The target was a Ryanodine receptor Ryr domain-containing protein from an archaeon.

Target sequence: MNSTTEIAEIAHETNRTYCQTLGDYSQVGWDFCEQWQRLSALDGVRAIERGIVTRPEESHENWWKHKEDEGWEYGEKKNYNKALGALTHPCMVPFNELPIEQQTKDHLFFAIVTTLLGR

Starting minibinder sequence: QSLWDRAQDAIGRFLPLLLRLRAADDDDDDDDDDDDDDDDDDEDDVRAIETKLRNKLRNWRATRRRRRQ

Backbone model:
């Protein structure tokens, strides 16, 4: 039986490697993530495990709702520092409006998690 | 099946989807439809991605085994 944390770590590391194939080295390894980043990945895994998320686009919708509940807004650039203005994230748009590479990352996450769960 | 084996299987499930998504991407405007080596480029790109993903998972597994011991 695989632990939820191990599944989240594998999903994160696979996504980070995929981003590197696209020239994006901005993500840090699982051990160097801030706690909120690890908790976000765990929540994504749990949503699939519990059957709340059954498709990749639902993972995005779930993430989007949590961001809205935390007071985040859409913004062209990510701003995580309230001292600089509103908390903003460029991916707070409908799934179909995401860049195709972001949609692909949601597909990757879903494929990893469902496979590791034995589904 | 070990967690490692399942992770490798997940990559295998993802790669055909990646190839289909790249084939359906409309951002190229068909400028490449006359390229003599085009068909192989997408498959070569996906194979390179596969190799990097599988190698990183292999290295990850080795790192985790040392930490857990």
């Amino acid at each position: 039986m695989n632990s939820t944390t191990e599944i989240a770590e594998i999903a994160h590391e696979t996504n980070r490697t995929y981003c590197q194939t696209l020239g994006d080295y901005s993500q840090v390894g699982w051990d160097f993530c801030e706690q909120w980043q690890r908790l976000s990945a765990l929540d994504g895994v749990r949503a699939i495990e519990r059957g709340i998320v059954t498709r990749p686009e639902e993972s995005h919708e779930n993430w989007w709702k949590h961001k809205e509940d935390e007071g985040w807004e859409y913004g062209e650039k990510k701003n995580y520092n309230k001292a600089l203005g509103a908390l903003t994230h460029p991916c707070m748009v409908p799934f179909n409006e995401l860049p195709i590479e972001q949609q692909t990352k949601d597909h990757l996450f879903f494929a990893i998690v469902t496979t590791l769960l034995g589904r | 099946q070990s967690l490692w084996d399942r992770a490798q299987d997940a990559i295998g499930r993802f790669l055909p989807l990646l190839l289909r998504l790249r084939a359906a991407d409309d951002d190229d405007d068909d400028d490449d439809d006359d390229d003599d080596d085009d068909d192989d480029d997408d498959e070569d790109d996906v194979r390179a991605i596969e190799t990097k993903l599988r190698n990183k998972l292999r290295n990850w597994r080795a790192t985790r085994r040392r930490r857990r011991q």

All structures and binding effects described here were predicted by computation, not measured in a laboratory.

The predicted outcome of p.Leu3Phe + p.Arg6Met + p.Phe14Tyr, the first candidate, was a large loss against the starting design, which served as the reference. In the binder's first helix, Leu3 had touched target Glu6, Ile10 and Leu116, Arg6 had hydrogen-bonded to the backbone of target Leu116, and Phe14 had rested against target Thr104 and Leu108. The candidate could not be placed reliably on the target, and no single swap could be blamed.

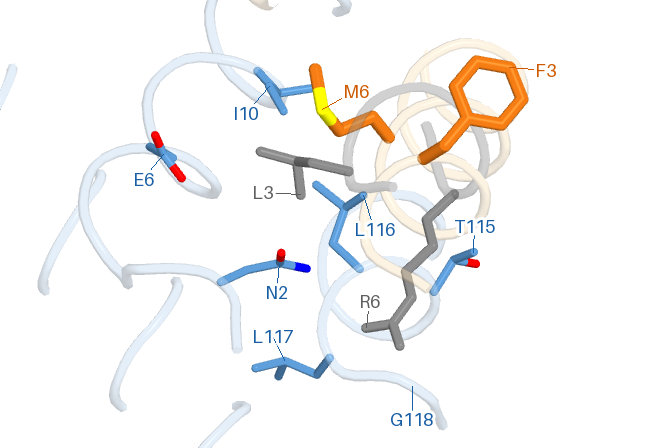
The swaps p.Leu3Phe + p.Arg6Met, overlaid on the reference pose near target Glu6, Ile10 and Leu116, with old side chains gray, new ones orange and target residues blue. Only one of the repeated predictions is pictured each time, with dashes for its possible hydrogen bonds; some don't hold up in repeat predictions, and the text doesn't count them.

The swap p.Trp60Pro was predicted to be unfavorable for binding. Trp60, in the binder's second helix, had covered target Glu9, Ile10 and Glu13. Proline lacks both the broad ring and the backbone NH that a helix uses, and either deficit might explain why the binding mode became uncertain.

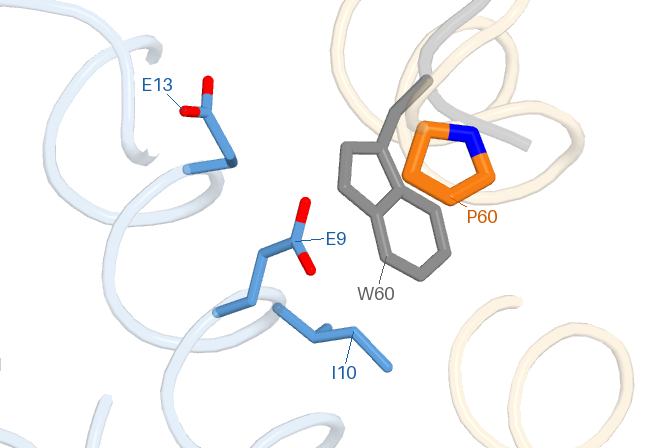
The swap p.Trp60Pro beside target Glu9, Ile10 and Glu13.

For p.Ala7Leu + p.Ala10Ser + p.Ile49Val, the takeaway was that modelled binding deteriorated. In the binder, Ala7 had grazed target Ile10 and Leu116, Ala10 had sat against target Ile112 and Thr115, and Ile49 had met target Tyr18 and Thr21. Added bulk, added polarity and a shortened side chain were all possible causes, but no dependable complex emerged to distinguish them.

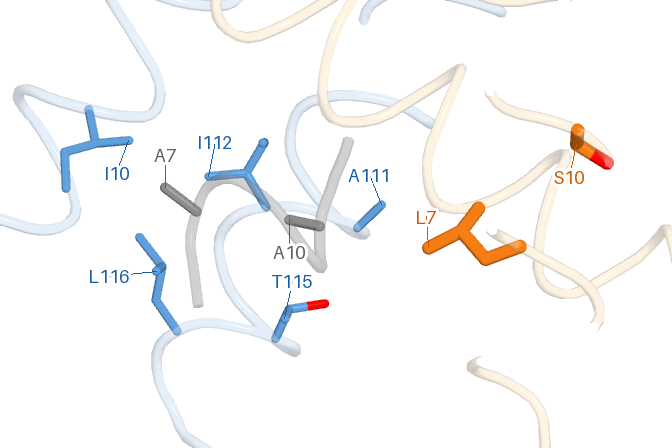
The swaps p.Ala7Leu + p.Ala10Ser, overlaid on the reference pose near target Ile10, Ile112, Thr115 and Leu116.

In brief, p.Ala10Ile was predicted to be much worse. This lone swap put a bulky, branched side chain where a methyl group had met target Ile112 and Thr115, and the binder lost its well-defined placement. The helices probably approached too closely there to admit isoleucine.

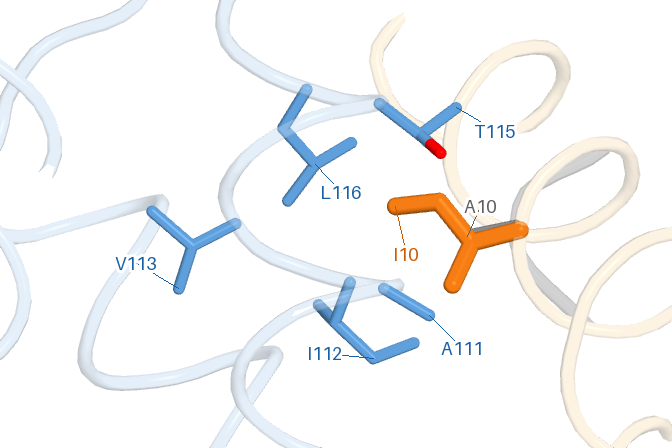
The swap p.Ala10Ile, overlaid on the reference pose near target Ala111, Ile112 and Thr115.

Following p.Leu17Ser + p.Leu53Phe + p.Leu57Ile, the complex showed impaired predicted binding. Binder Leu17 had leaned on target His107, Leu53 on target Thr14, Thr17 and Tyr18, and Leu57 only lightly on target Ile10 and Thr14. Serine offered less nonpolar surface and the other swaps altered shape, but the model was too uncertain to show which mattered.

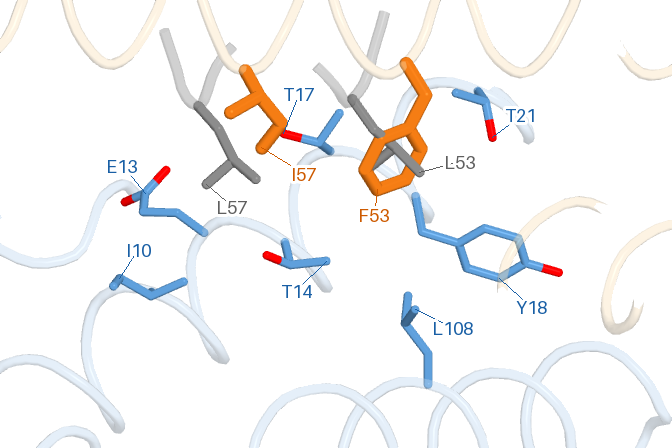
The swaps p.Leu53Phe + p.Leu57Ile near target Ile10, Thr14, Thr17 and Tyr18.

The computed reading of p.Arg67Tyr was a probable large loss in affinity. Near the end of the binder's second helix, Arg67 had formed a salt bridge with target Asp31. Uncharged tyrosine could not replace that pairing, which may be why the candidate found no convincing position.

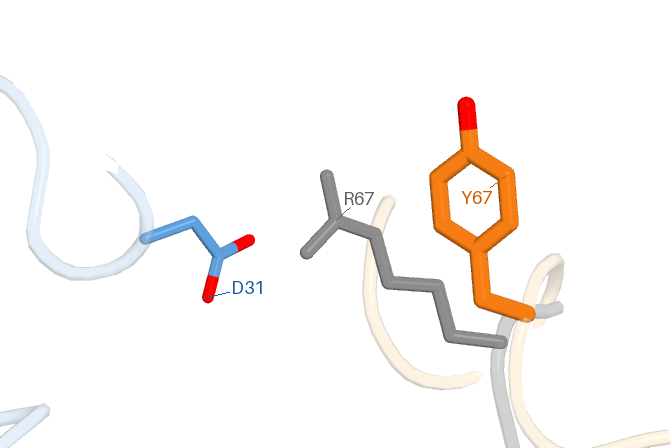
The swap p.Arg67Tyr, overlaid on the reference pose beside target Asp31.

The outcome of p.Leu53Met for predicted engagement of the target was a large improvement. Methionine kept leucine's contacts with target Thr17 and Tyr18, gave up Thr14 and reached Leu108. Its longer, flexible chain apparently bridged nonpolar surfaces on separate target helices. Elsewhere, binder Trp4 gained a hydrogen bond to target Glu6 and binder Arg6 one to the backbone of target Thr115, while binder Leu3 and Trp60 left target Ile10. This candidate became the reference.

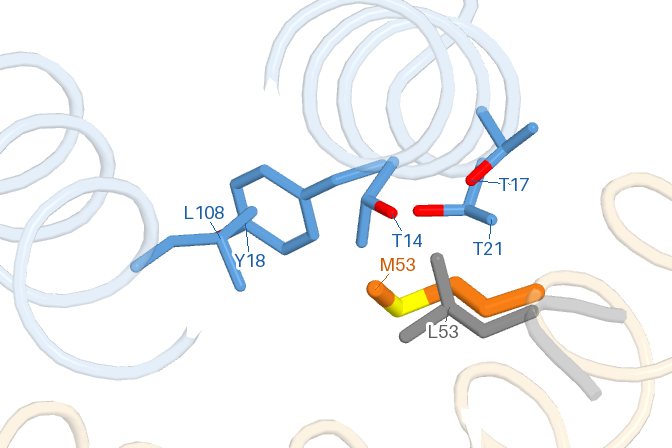
The swap p.Leu53Met among target Thr14, Thr17, Tyr18 and Leu108.

The combination p.Leu3Tyr + p.Lys56Asn + p.Arg67Asn was computed to be highly unfavorable for binding. Binder Leu3 had adjoined target Glu6 and Leu116, Lys56 had hydrogen-bonded to target Gln20, and Arg67 had paired with target Asp31. No trustworthy arrangement remained. Removing the charge at binder position 67 was again a plausible contributor, though it was not isolated here.

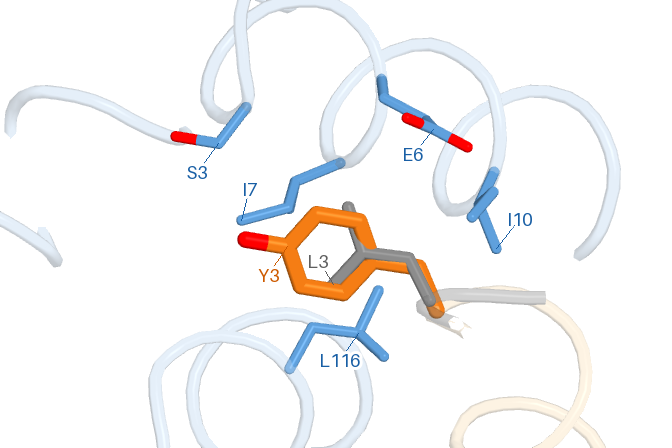
The swap p.Leu3Tyr near target Glu6, Ile7, Ile10 and Leu116.

The takeaway for p.Leu3Lys + p.Lys56Arg + p.Arg64Tyr was that predicted binding deteriorated sharply, with the binder's location left in doubt. Lysine brought a charge to a site beside nonpolar target Leu116, while arginine preserved the charge at binder position 56. Tyrosine could not reproduce the salt bridges from binder Arg64 to target Glu6 and Glu9. The shares of these swaps in the loss were unresolved.

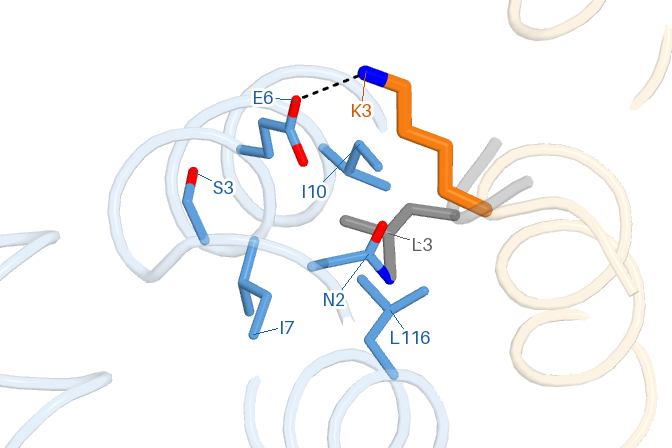
The swap p.Leu3Lys near target Glu6, Ile10 and Leu116.

Summed up, p.Ile49Met + p.Lys56Ala + p.Trp60Met was far worse in the model. Binder Met49 still met target Tyr18 and Thr21, and Ala56 retained target Thr17 but lost Gln20. Binder Trp60 had hydrogen-bonded to target Glu9 and spread across Glu13, Gly29, Trp30 and Asp31, whereas Met60 touched only Ile10 and Glu13. Losing that polar aromatic ring was a reasonable suspect, although the hydrogen bonds from binder Trp4 to target Glu6 and from binder Arg6 to target Thr115 also disappeared.

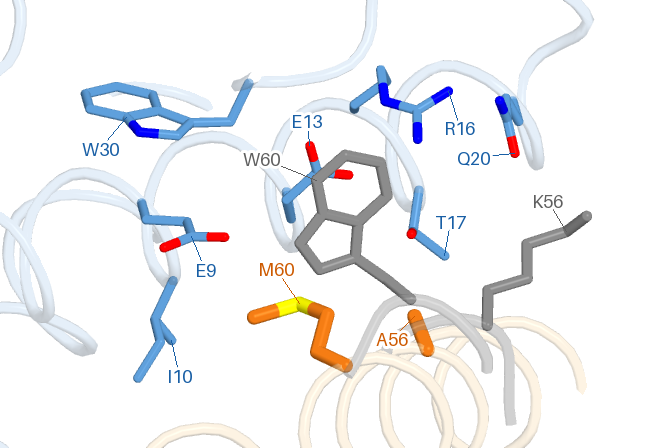
The swaps p.Lys56Ala + p.Trp60Met near target Glu9, Glu13, Thr17, Gln20 and Trp30.

Following p.Lys56Phe, the complex showed essentially unchanged predicted binding. Phenylalanine surrendered the hydrogen bond to target Gln20 but lay along target Glu13, Arg16 and Thr17. The carbon stems of charged residues can support an aromatic ring, so the new contact may have offset the loss. The reference stood.

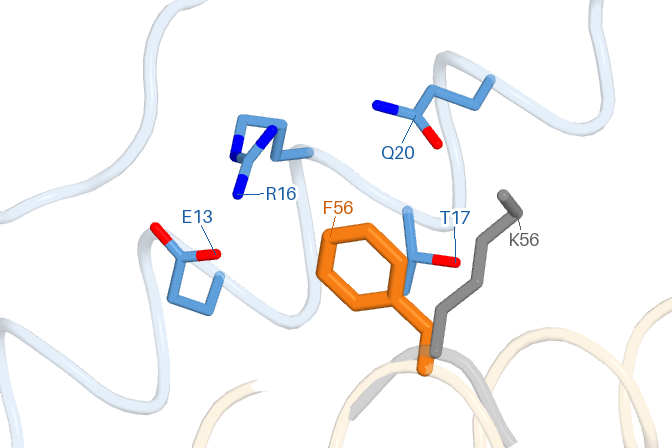
The swap p.Lys56Phe among target Glu13, Arg16, Thr17 and Gln20.

The computed reading of p.Lys56Thr was probably no real difference in affinity. Threonine kept only the contact with target Thr17. Since it gained nothing in exchange, the bond from binder Lys56 to target Gln20 seemed to have been worth little. This swap was not retained either.

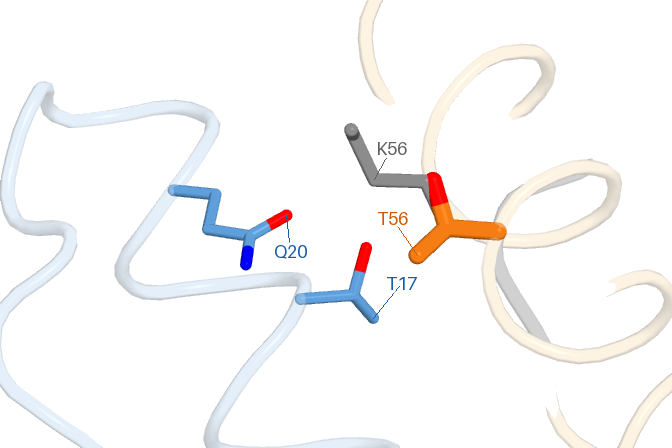
The swap p.Lys56Thr beside target Thr17 and Gln20.

The modelled outcome of p.Arg6Met, this time alone, was a large loss. Methionine still touched target Leu116 but could not donate arginine's hydrogen bonds to the backbone of target Thr115 and Leu116. Carbonyl groups at the end of a helix are good partners for a positive side chain, so arginine probably anchored the binder there. The salt bridge from binder Arg64 to target Glu6 was lost as well.

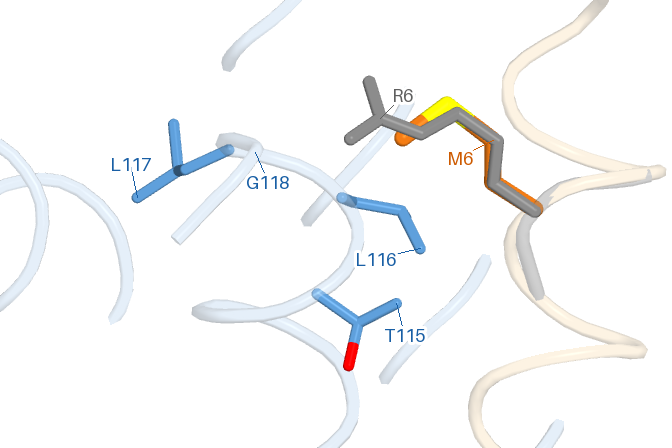
The swap p.Arg6Met beside target Thr115, Leu116, Leu117 and Gly118.

The set p.Leu17Ala + p.Leu21Arg + p.Ile49Ala was predicted to be strongly unfavorable for binding. Binder Leu17 and Leu21 had covered target His107, with Leu21 also reaching Thr104, and binder Ile49 had covered target Tyr18 and Thr21. Trimming two nonpolar side chains and charging a third plausibly undermined both helices' contacts, and no credible bound structure resulted.

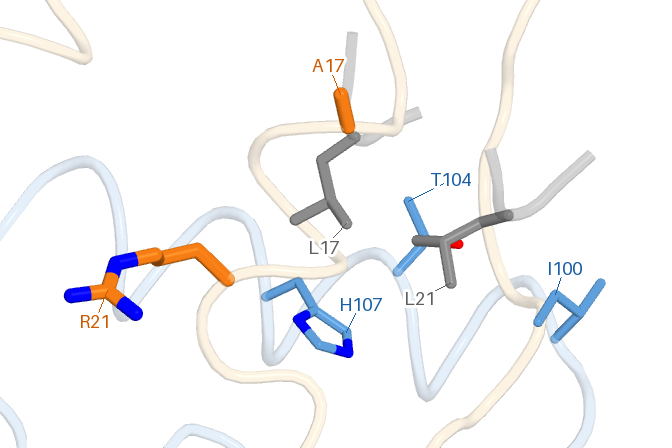
The swaps p.Leu17Ala + p.Leu21Arg, overlaid on the reference pose near target Ile100, Thr104 and His107.

With p.Ala7Arg + p.Leu17Tyr + p.Arg67Lys, the takeaway was a steep deterioration in computed binding. Arginine replaced a small residue facing nonpolar target Ile10, Ile112 and Leu116, tyrosine enlarged the side chain facing target His107, and lysine shortened the partner of target Asp31 while keeping its charge. Crowding was conceivable, but the complex was too poorly defined to confirm it.

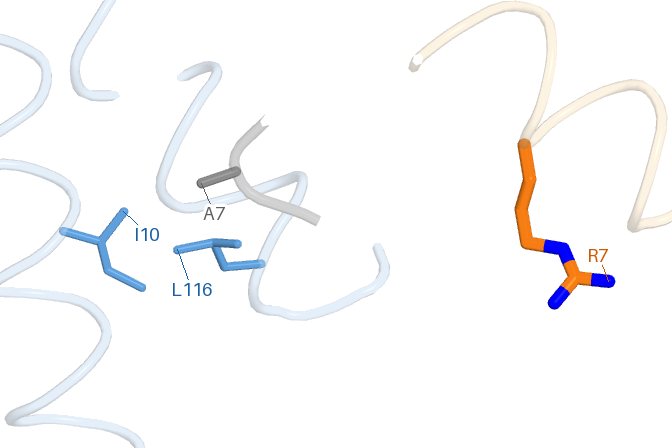
The swap p.Ala7Arg, overlaid on the reference pose near target Ile10 and Leu116.

In a word, the prediction for p.Met53Trp was neutral. Tryptophan kept methionine's contacts, including target Leu108, added target Thr14 and Thr21, and hydrogen-bonded to Thr17 and the backbone of Thr14. Meanwhile binder Trp4 lost its hold on target Glu6, Glu9 and Ile10. The site evidently had room for a large ring, but local gains may have been cancelled at a distance. Met53 stayed in the binder.

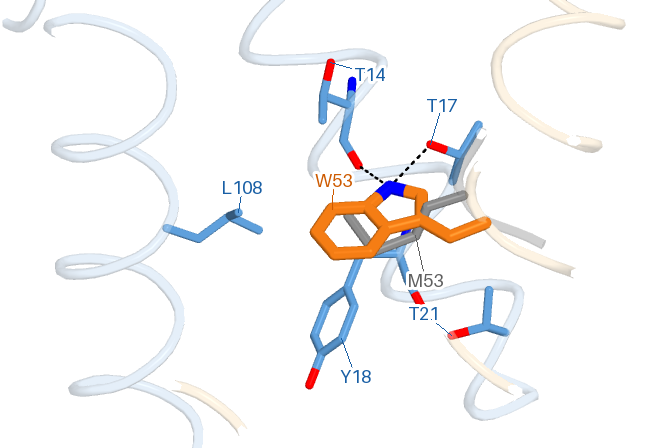
The swap p.Met53Trp among target Thr14, Thr17, Tyr18, Thr21 and Leu108.

Following p.Leu17Ile + p.Lys56Phe + p.Trp60Tyr, the complex showed improved predicted binding. Binder Ile17 preserved the contact with target His107, and Phe56 again lay along target Glu13, Arg16 and Thr17. Binder Tyr60 kept a hydrogen bond to target Glu9 and rested on Glu9 and Glu13, relinquishing Gly29, Trp30 and Asp31. Binder Arg6 lost its bond to target Thr115 but kept the one to Leu116. Because p.Lys56Phe alone had been neutral, the gain presumably involved the other swaps or their combination. All three were carried into the new reference.

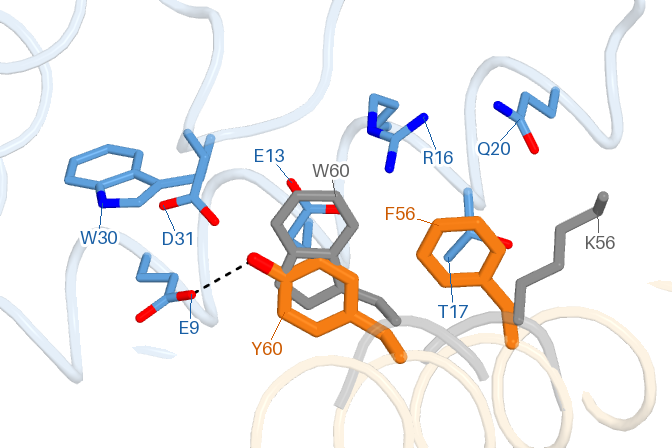
The swaps p.Lys56Phe + p.Trp60Tyr near target Glu9, Glu13, Arg16, Thr17 and Trp30.

The modelled reading of p.Ala10Val + p.Ile17Gln + p.Phe56Tyr was a probable loss in affinity. Binder Val10 added a contact with target Ala111, and Tyr56 hydrogen-bonded to target Glu13 and Arg16, but Gln17 made no lasting contact in place of the one with target His107. Binder Arg6 shifted its backbone bond from target Leu116 to Thr115, and binder Arg13 lost its bond to target Thr115. Valine may have displaced the first helix, or glutamine may have loosened it. The new hydrogen bonds did not compensate.

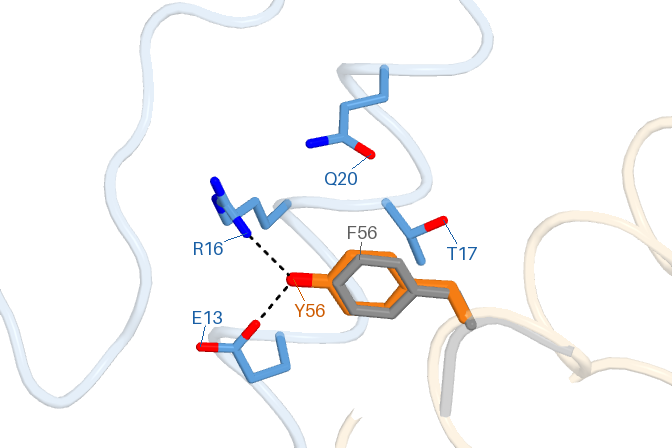
The swap p.Phe56Tyr among target Glu13, Arg16, Thr17 and Gln20.

The predicted outcome of p.Asp25Gln + p.Asp36Glu + p.Lys52Gln was no appreciable change. Binder position 25 still touched target Ile100, position 52 still touched target Thr21, and position 36, in the loop, remained without a steady partner. Neither of the removed charges had formed a salt bridge with the target, which may explain the tolerance. The reference was kept.

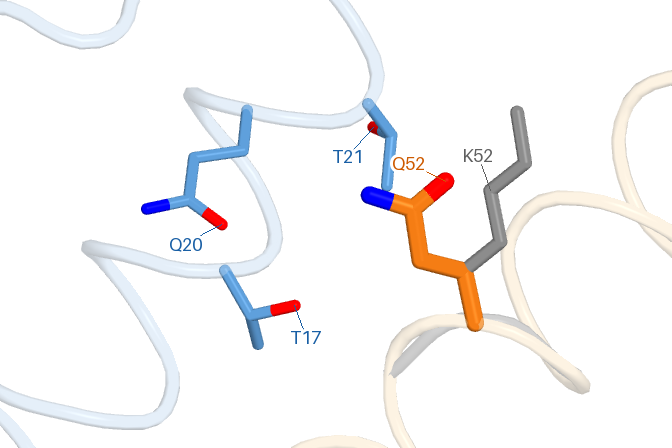
The swap p.Lys52Gln near target Thr17, Gln20 and Thr21.

The best design overall therefore carried p.Leu17Ile + p.Leu53Met + p.Lys56Phe + p.Trp60Tyr. It was predicted to bind far better than the starting design, with a confidently modelled interface.

Final sequence: QSLWDRAQDAIGRFLPILLRLRAADDDDDDDDDDDDDDDDDDEDDVRAIETKMRNFLRNYRATRRRRRQ

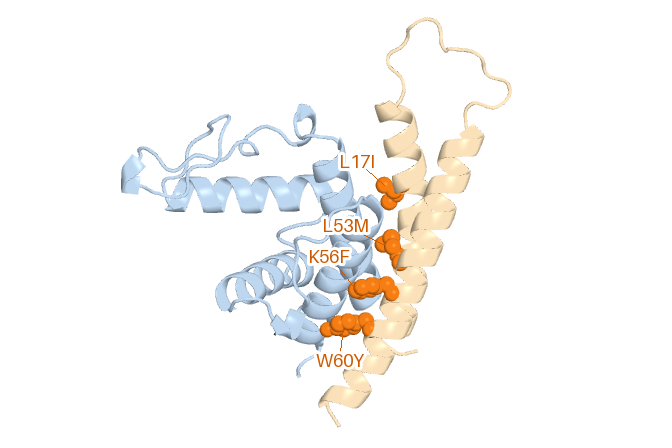
The whole final complex, with the target pale blue, the binder pale orange and the side chains that differ from the start as orange spheres.

Against this target, the predictions favored two helices with a nonpolar center and positive side chains at its edge. On the binder's first helix, they favored Arg6 bonded to the backbone of target Leu116, a small Ala10 against target Ile112 and Thr115, and leucine or isoleucine at position 17 against target His107. Binder Leu3, Phe14, Leu21 and Ile49 supplied further nonpolar contacts, although none was varied alone.

On the second helix, the predictions favored a side chain at position 53 that spanned target Tyr18 and Leu108, with methionine and tryptophan about equal. Position 60 was best served by an aromatic residue able to hydrogen-bond to target Glu9, while position 56 accepted lysine, threonine or phenylalanine. Binder Arg64, Arg67 and Arg68 complemented the acidic patch of target Glu6, Glu9 and Asp31. The clearest things to avoid were methionine in place of Arg6, tyrosine in place of Arg67, isoleucine at binder position 10 and proline at binder position 60.